Interviewer: What surface of the target does the binder cover?

Designer: A stretch of helices and loops on a glutathione S-transferase from Rhodospirillales, mostly near its C-terminus, where hydrophobic side chains mix with acidic ones. The minibinder has 94 residues and approaches chiefly with its first and third helices.

Interviewer: The target sequence is MILSLIGYRYSVYSWIAKLALVEKGIVYEWVETDPFAADLPDQFLTLSPFKRVPVLQHADFSLYETVAITRYVDEAFAGPDLQPSTPVDRARQSQILSIIDSYAYWPFVRQVFAQGFFAPQFGERVDPDALAAGLKTAPAILHVIAALKRDGPWMLGSAITLADIHLYPMLAYLAMVPEGAEMIRQYPGLEHWRQDMAARPAVMETVPLFTDPD

The binder starts as SAEERKKLKKFVKMMLRAANGIYKEIGRRYRDYLRRRRRRRGRRNHDDDDDDFREFLKSGGFTAGDIQALFQLMVLLQYILAALNQAEAAEAEQ

Modelled complex:
Amino acid sequence: MILSLIGYRYSVYSWIAKLALVEKGIVYEWVETDPFAADLPDQFLTLSPFKRVPVLQHADFSLYETVAITRYVDEAFAGPDLQPSTPVDRARQSQILSIIDSYAYWPFVRQVFAQGFFAPQFGERVDPDALAAGLKTAPAILHVIAALKRDGPWMLGSAITLADIHLYPMLAYLAMVPEGAEMIRQYPGLEHWRQDMAARPAVMETVPLFTDPD
Amino acid sequence: SAEERKKLKKFVKMMLRAANGIYKEIGRRYRDYLRRRRRRRGRRNHDDDDDDFREFLKSGGFTAGDIQALFQLMVLLQYILAALNQAEAAEAEQ
């Protein structure tokens, strides 16, 4: 069966989906799509009604929303389990994913990363108010996330889960800005975890490159 | 000068692409190492740990410090590229 991931090379959510696939050891086809392009193909618009990436296609099945995609990837394919088995641990995983999507994404990625790194990297105008707002709100969110990390190498303990897979790309983007990297270093447990995640083969293989394509 | 910045920017991009390619290849080889080790030793009930990565790197003649240095180089090159792009954007607005 053909498996395709439609994504954007600079999208943090596309990276999360890619990371889940690679952690499971799944072979898939990457389909590069810029969702900000003015002239999106009709096929894409049918698959992604909100005009967002990533989108997963598995035979006749298509699926958008990153939290849905990574759950499906874990449950529908062989490979290491990425979800814990107990109701308490699954609830904590879901809680962390919800915090990422509802609270962390905007300050970490759309404000700090986008204005502090991405715009300068590509010679675009920086929105200083957006950057300042992200820098102001990010520490409180990091504090909450750090408090949810359990003892052990990974967010929920001894085994890697979707909590780690969803969180790492968000913090990696935040850390591309020096002030963001410094915020993370204020939490030694998170900083150690970030280094451990960075050394995973799947993370090494999927690290985005922020420069123009050739 | 603007011409000198353009030449430096091209060089930095080339170095960044090369470093990123090496980093990704190390990741792929580490995955292959883990697969071969598990086949040879049978199933182990262990996820990734620091000992496995150090052992892999040692077998290739590298230290963890070498990989950290490569990562730091990638970060530095991206900061340099951002500064060059910022200067170019500021010049274009004049």

Designer: Every structure here, and every verdict on whether binding rises, falls or holds, is computed rather than measured.

Interviewer: The starting design is the current lead until a variant beats it. Binder Asp48, in helix 2, has no steady target contact. Is p.Asp48Gln worse at binding?

Designer: No, they're predicted to be comparable. Glutamine finds no partner either, so this charge seems dispensable.

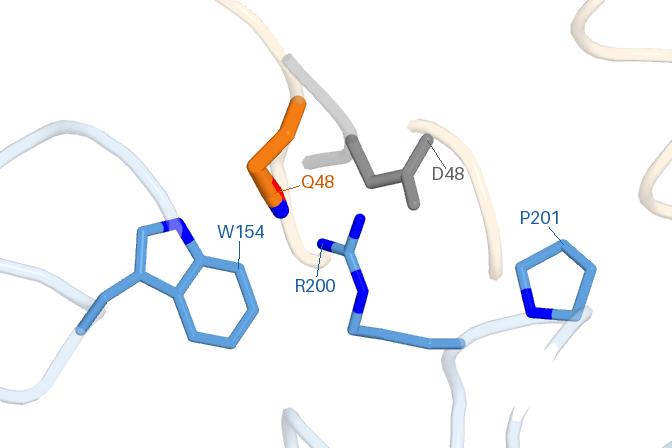
Binder p.Asp48Gln near target Trp154, Arg200 and Pro201, with the old side chain gray, the new one orange and target residues blue. Throughout, dashed lines are the polar contacts of just the one model drawn; only those that persist from model to model count as bonds in the text.

Interviewer: In helix 3, Tyr79 rests on target Pro178, and Ala82 on target Pro120 and Gln121, with a backbone hydrogen bond to the latter. What consequence does p.Tyr79Glu+p.Ala82Pro have?

Designer: Predicted binding weakens. Glutamate loses the contact, while proline keeps the packing but not the hydrogen bond. A charge beside a nonpolar patch or a proline straining the helix could each be responsible.

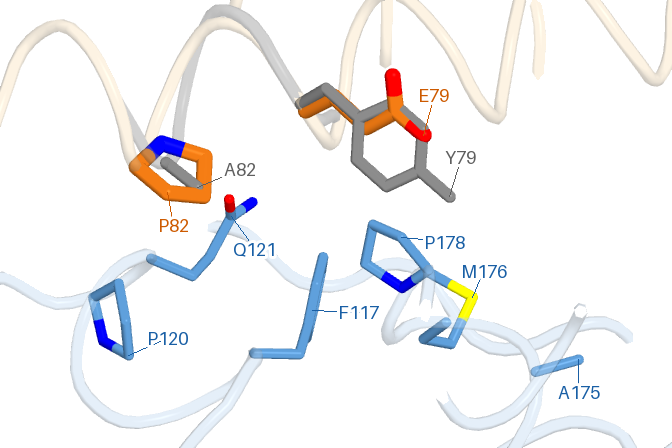
Binder p.Tyr79Glu+p.Ala82Pro near target Pro120, Gln121 and Pro178.

Interviewer: Arg17, in helix 1, forms a salt bridge with target Asp214 and a hydrogen bond to target Asp212's backbone. True or false: p.Arg17Pro would favor binding.

Designer: False; it's expected to disfavor binding. Proline loses both interactions, only grazes target Leu209, and probably disturbs the helix too.

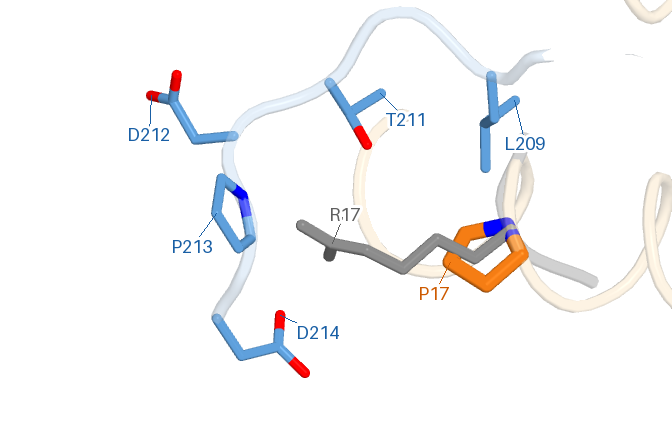
Binder p.Arg17Pro near target Leu209, Asp212 and Asp214.

Interviewer: One turn away, Lys13 forms a salt bridge with target Asp212. Is p.Lys13Tyr an improvement?

Designer: No, it's a predicted step backward. Tyrosine lies against target Thr211 and bonds to target Asp212's backbone, while binder Arg17 loses its bond there. Positive charge may suit this acidic tail better.

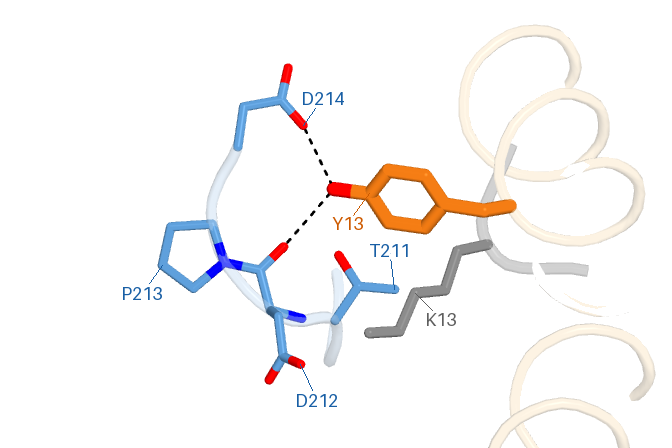
Binder p.Lys13Tyr near target Thr211 and Asp212.

Interviewer: Tell me whether p.Lys13Asn+p.Leu81Ser affects binding. It replaces that same lysine and a helix 3 leucine resting on target Gln121.

Designer: It seems to: modelled binding weakens. Asparagine hydrogen-bonds to target Thr211 and serine to target Gln121. These apparently don't repay the lost charge and packing, though I can't divide the blame.

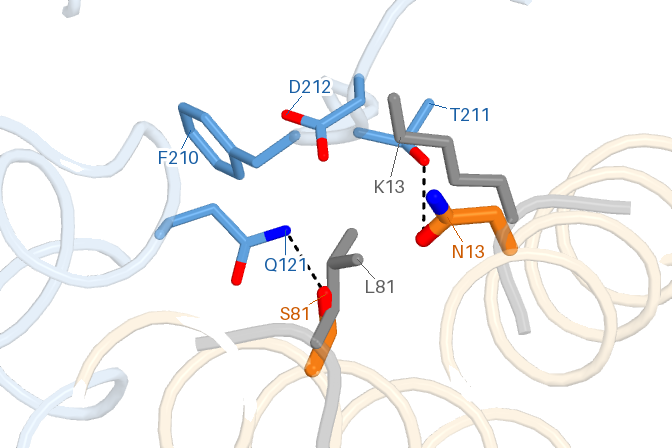
Binder p.Lys13Asn+p.Leu81Ser near target Gln121, Thr211 and Asp212.

Interviewer: Back to Ala82, against target Pro120 and Gln121. Does p.Ala82Val damage the interface?

Designer: No, predicted binding holds. Valine keeps alanine's contacts and reaches target Phe117, while binder Ala89 leaves target Gly123. There seems to be room for valine, but no reward, so alanine stays.

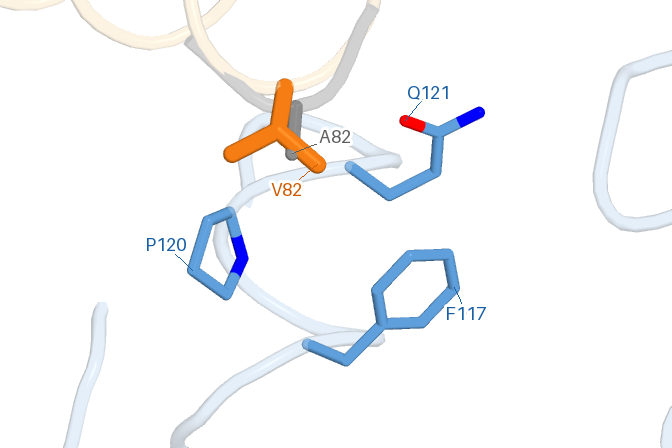
Binder p.Ala82Val near target Phe117, Pro120 and Gln121.

Interviewer: Is p.Lys13Arg, again replacing the partner of target Asp212, worse than the current lead?

Designer: No, they're comparable in the prediction. Arginine lies against target Thr211 without the salt bridge, so nearby positive charge may matter more than that exact pairing.

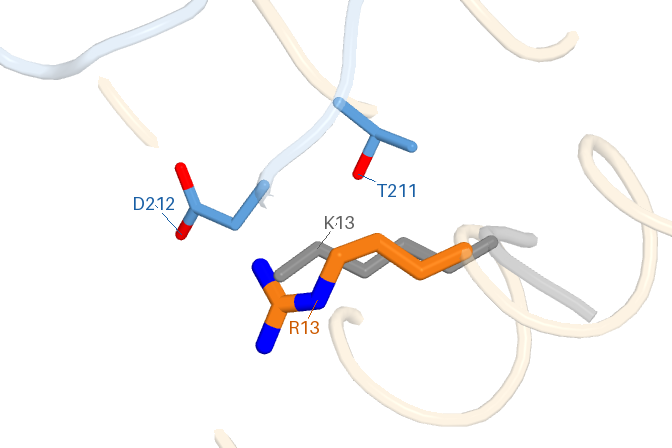
Binder p.Lys13Arg near target Thr211 and Asp212.

Interviewer: Ile67, in helix 3, just brushes target Met204. What does p.Ile67Val do?

Designer: Predicted binding is essentially unchanged. Valine brushes the same residue, so the missing carbon probably contributed little. The starting design remains the lead.

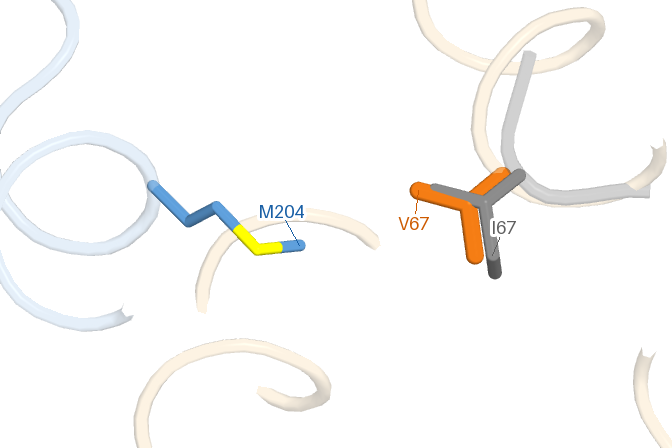
Binder p.Ile67Val near target Met204.

Interviewer: Ala64, also in helix 3, makes no lasting target contact. True or false: p.Ala64Val would favor binding.

Designer: True, as predicted, and it becomes the current lead. Valine makes no steady contact either, but binder Val75 now meets target Met176. The effect may be indirect, through how helix 3 settles.

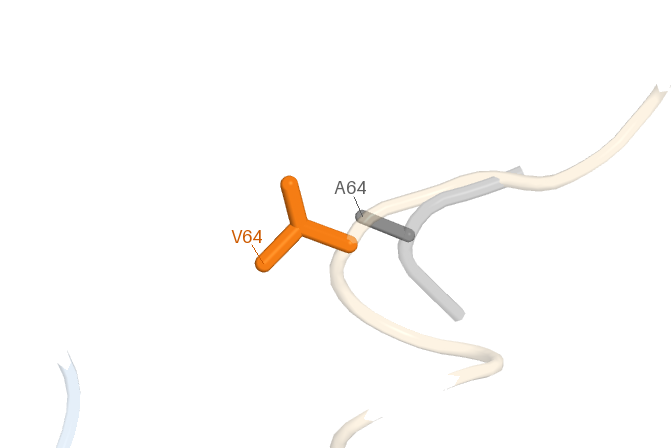
Binder p.Ala64Val, with no target residue close enough to draw.

Interviewer: Tyr30, in helix 1, sits on target Pro201. Is p.Tyr30Phe an improvement?

Designer: No, it's predicted to be on par. Phenylalanine keeps the contact, suggesting the hydroxyl is unnecessary. Binder His46 picks up target Pro80 and Asp81, without evident benefit.

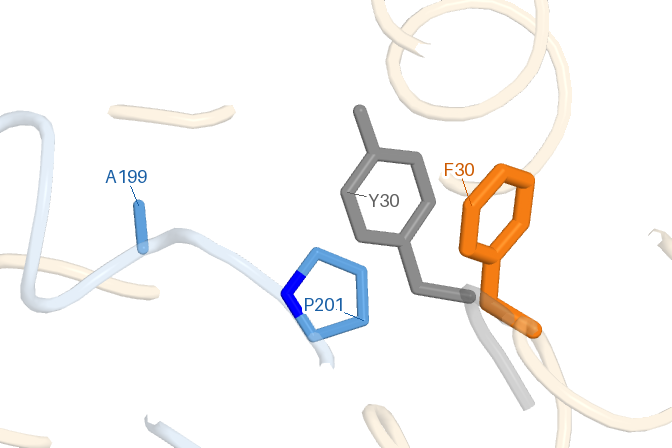
Binder p.Tyr30Phe near target Ala199 and Pro201.

Interviewer: In the current lead, Lys13 only skims target Thr211, and Leu16 rests on target Leu209. Does p.Lys13Arg+p.Leu16Glu affect binding?

Designer: It doesn't appear to in the model. Arginine forms a salt bridge with target Asp212, and glutamate has no steady partner. Binder Arg17 and Lys24 gain contacts while helix 3 loses some, so the changes may cancel. Neither substitution is kept.

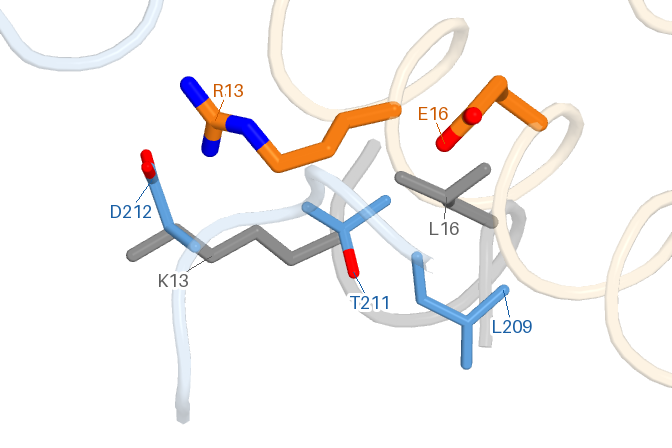
Binder p.Lys13Arg+p.Leu16Glu near target Leu209, Thr211 and Asp212.

Interviewer: Arg28, in helix 1, lightly touches target Glu205, as Leu81 does target Gln121 and Thr211. Can you tell me whether p.Arg28Lys+p.Leu81Lys damages the interface?

Designer: Yes, predicted binding suffers badly. Lys28 engages target Glu205, and Lys81 hydrogen-bonds to target Gln121 and the backbone of target Phe210. But binder Gln78 loses its own bond to that backbone, and both it and binder Val75 leave target Met176. Lys81 may displace Gln78, though neither substitution is isolated.

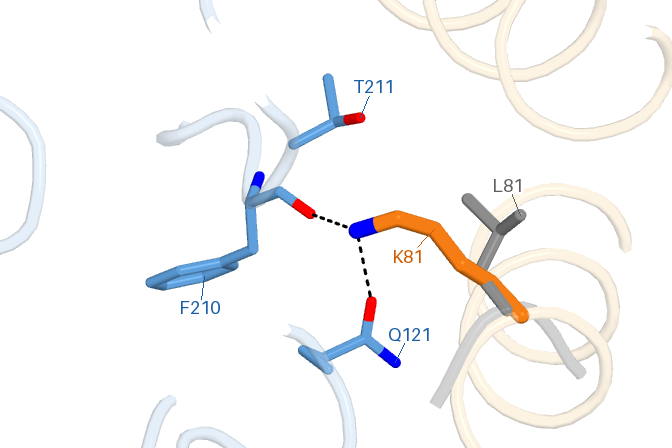
Binder p.Leu81Lys near target Gln121, Phe210 and Thr211.

Interviewer: Is p.Leu16Gly, replacing the leucine on target Leu209, worse than the current lead?

Designer: Yes, far worse in the prediction. Glycine makes no steady contact, and binder Val75 and Gln78 suffer the same losses again. Glutamate also gave up Leu16's packing yet was tolerated alongside p.Lys13Arg, so glycine's tendency to loosen helices may be the larger problem.

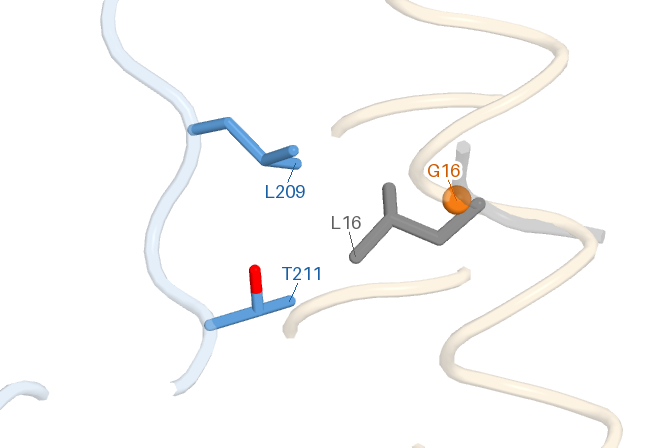
Binder p.Leu16Gly near target Leu209 and Thr211.

Interviewer: Leu34, further along helix 1, grazes target Pro201. What consequence does p.Leu34Ser have?

Designer: Predicted binding strengthens, and this becomes the current lead. Serine has no steady target contact, so the contacts don't explain the gain.

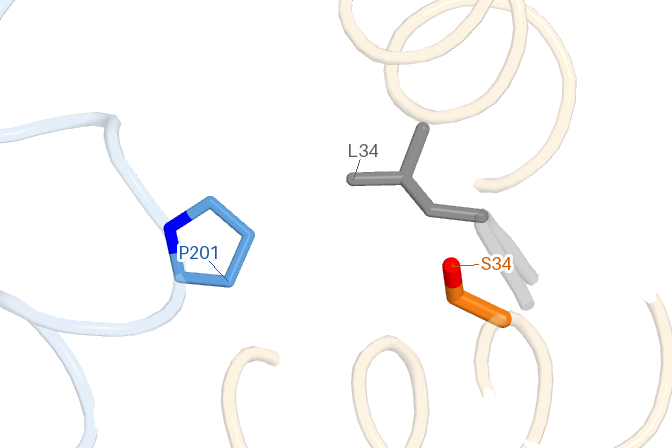
Binder p.Leu34Ser near target Pro201.

Interviewer: Tyr23, in helix 1, covers target Met204 and Val207 and hydrogen-bonds to target Ala198's backbone. Met74, in helix 3, skims that same valine. True or false: p.Tyr23Ser+p.Met74Phe would favor binding.

Designer: False; it's predicted to disfavor binding strongly. Serine bonds to target Met204's backbone and phenylalanine meets target Val207, but the binder shifts, pulling its Leu16 off target Leu209 and its Gln68 off target Gln195. Losing the tyrosine anchor is a plausible cause, though the added bulk at 74 could contribute.

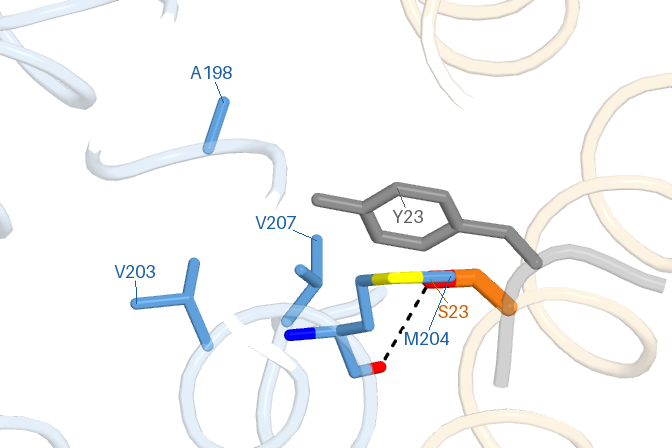
Binder p.Tyr23Ser near target Ala198, Met204 and Val207.

Interviewer: Gly27, in helix 1, brushes target Pro201, Met204 and Glu205, and Tyr79 lies on target Pro178. Is p.Gly27Ala+p.Tyr79Ile an improvement?

Designer: Yes, a predicted improvement, and both are carried forward. Alanine settles against target Met204 and Glu205 and may steady the helix. Isoleucine spans target Met176 and Pro178, a sensible match for that nonpolar patch. Either or both could account for the gain.

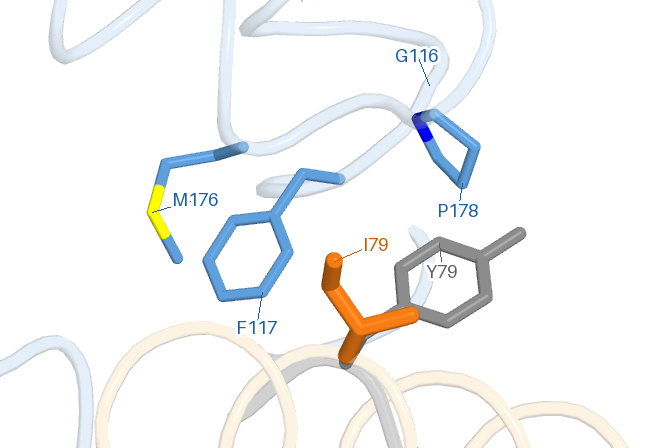
Binder p.Tyr79Ile near target Met176 and Pro178.

Interviewer: Arg37, in helix 1, has no steady target partner. Ala82 now touches target Phe117 and Gln121, with a backbone bond to the latter. Tell me whether p.Arg37Ala+p.Ala82Val affects binding.

Designer: Not appreciably, by prediction. Ala37 stays out of contact. Valine adds target Pro120 but loses the backbone bond, and binder Leu81 and Asn85 stop packing against target Gln121. It looks like an even trade, and the lead stands.

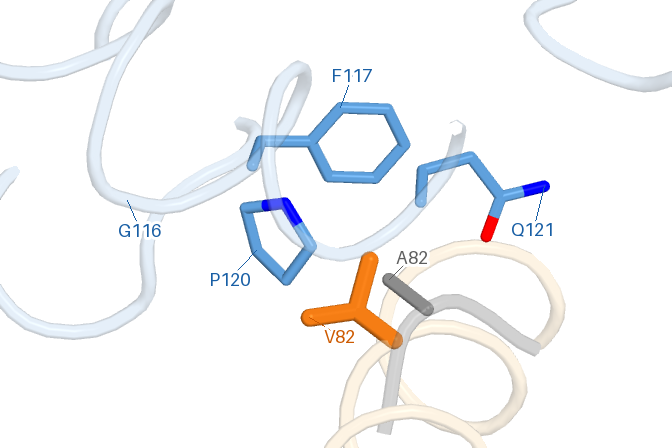
Binder p.Ala82Val near target Phe117, Pro120 and Gln121.

Interviewer: Which design comes out best?

Designer: The one carrying p.Gly27Ala+p.Leu34Ser+p.Ala64Val+p.Tyr79Ile. It's predicted to bind far better than the start, with a confidently modelled interface.

Its sequence is SAEERKKLKKFVKMMLRAANGIYKEIARRYRDYSRRRRRRRGRRNHDDDDDDFREFLKSGGFTVGDIQALFQLMVLLQIILAALNQAEAAEAEQ

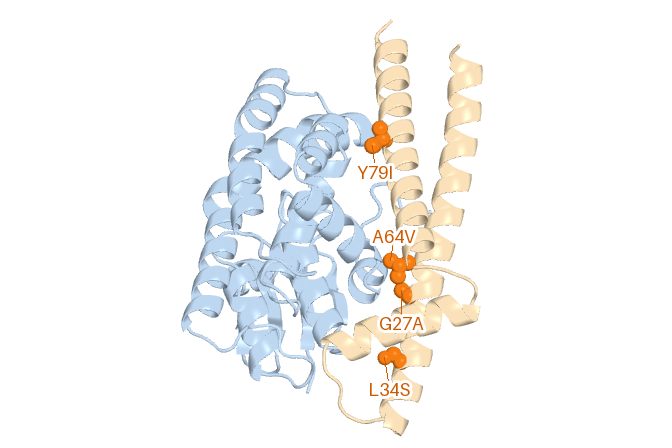
The final complex, with the target pale blue, the binder pale orange and side chains that differ from the start as orange spheres.

Interviewer: So what does this target want from a binder?

Designer: The predictions favor nonpolar cover over target Pro201, Met204, Val207 and Leu209, supplied by binder Leu16, Tyr23, Ile26, Ala27, Phe53 and an aromatic ring at 30. Around that, they favor positive side chains at binder 13 and 17, facing the acidic tail, and binder Arg31 pairs with target Glu205.

On helix 3, they favor hydrophobic residues at 75 and 79 against target Met176 and Pro178, Gln78 reaching target Phe210's backbone, and alanine or valine at 82 beside target Phe117 and Gln121. Binder Ser34 and Val64 are favored despite lacking steady contacts.

They disfavor proline at binder 17 and glycine at 16. Evidence from paired substitutions also cautions against shrinking Tyr23, making Leu81 polar, and combining glutamate at 79 with proline at 82. New hydrogen bonds appear in several variants predicted to be weaker, so avoid trading existing packing or charge for them.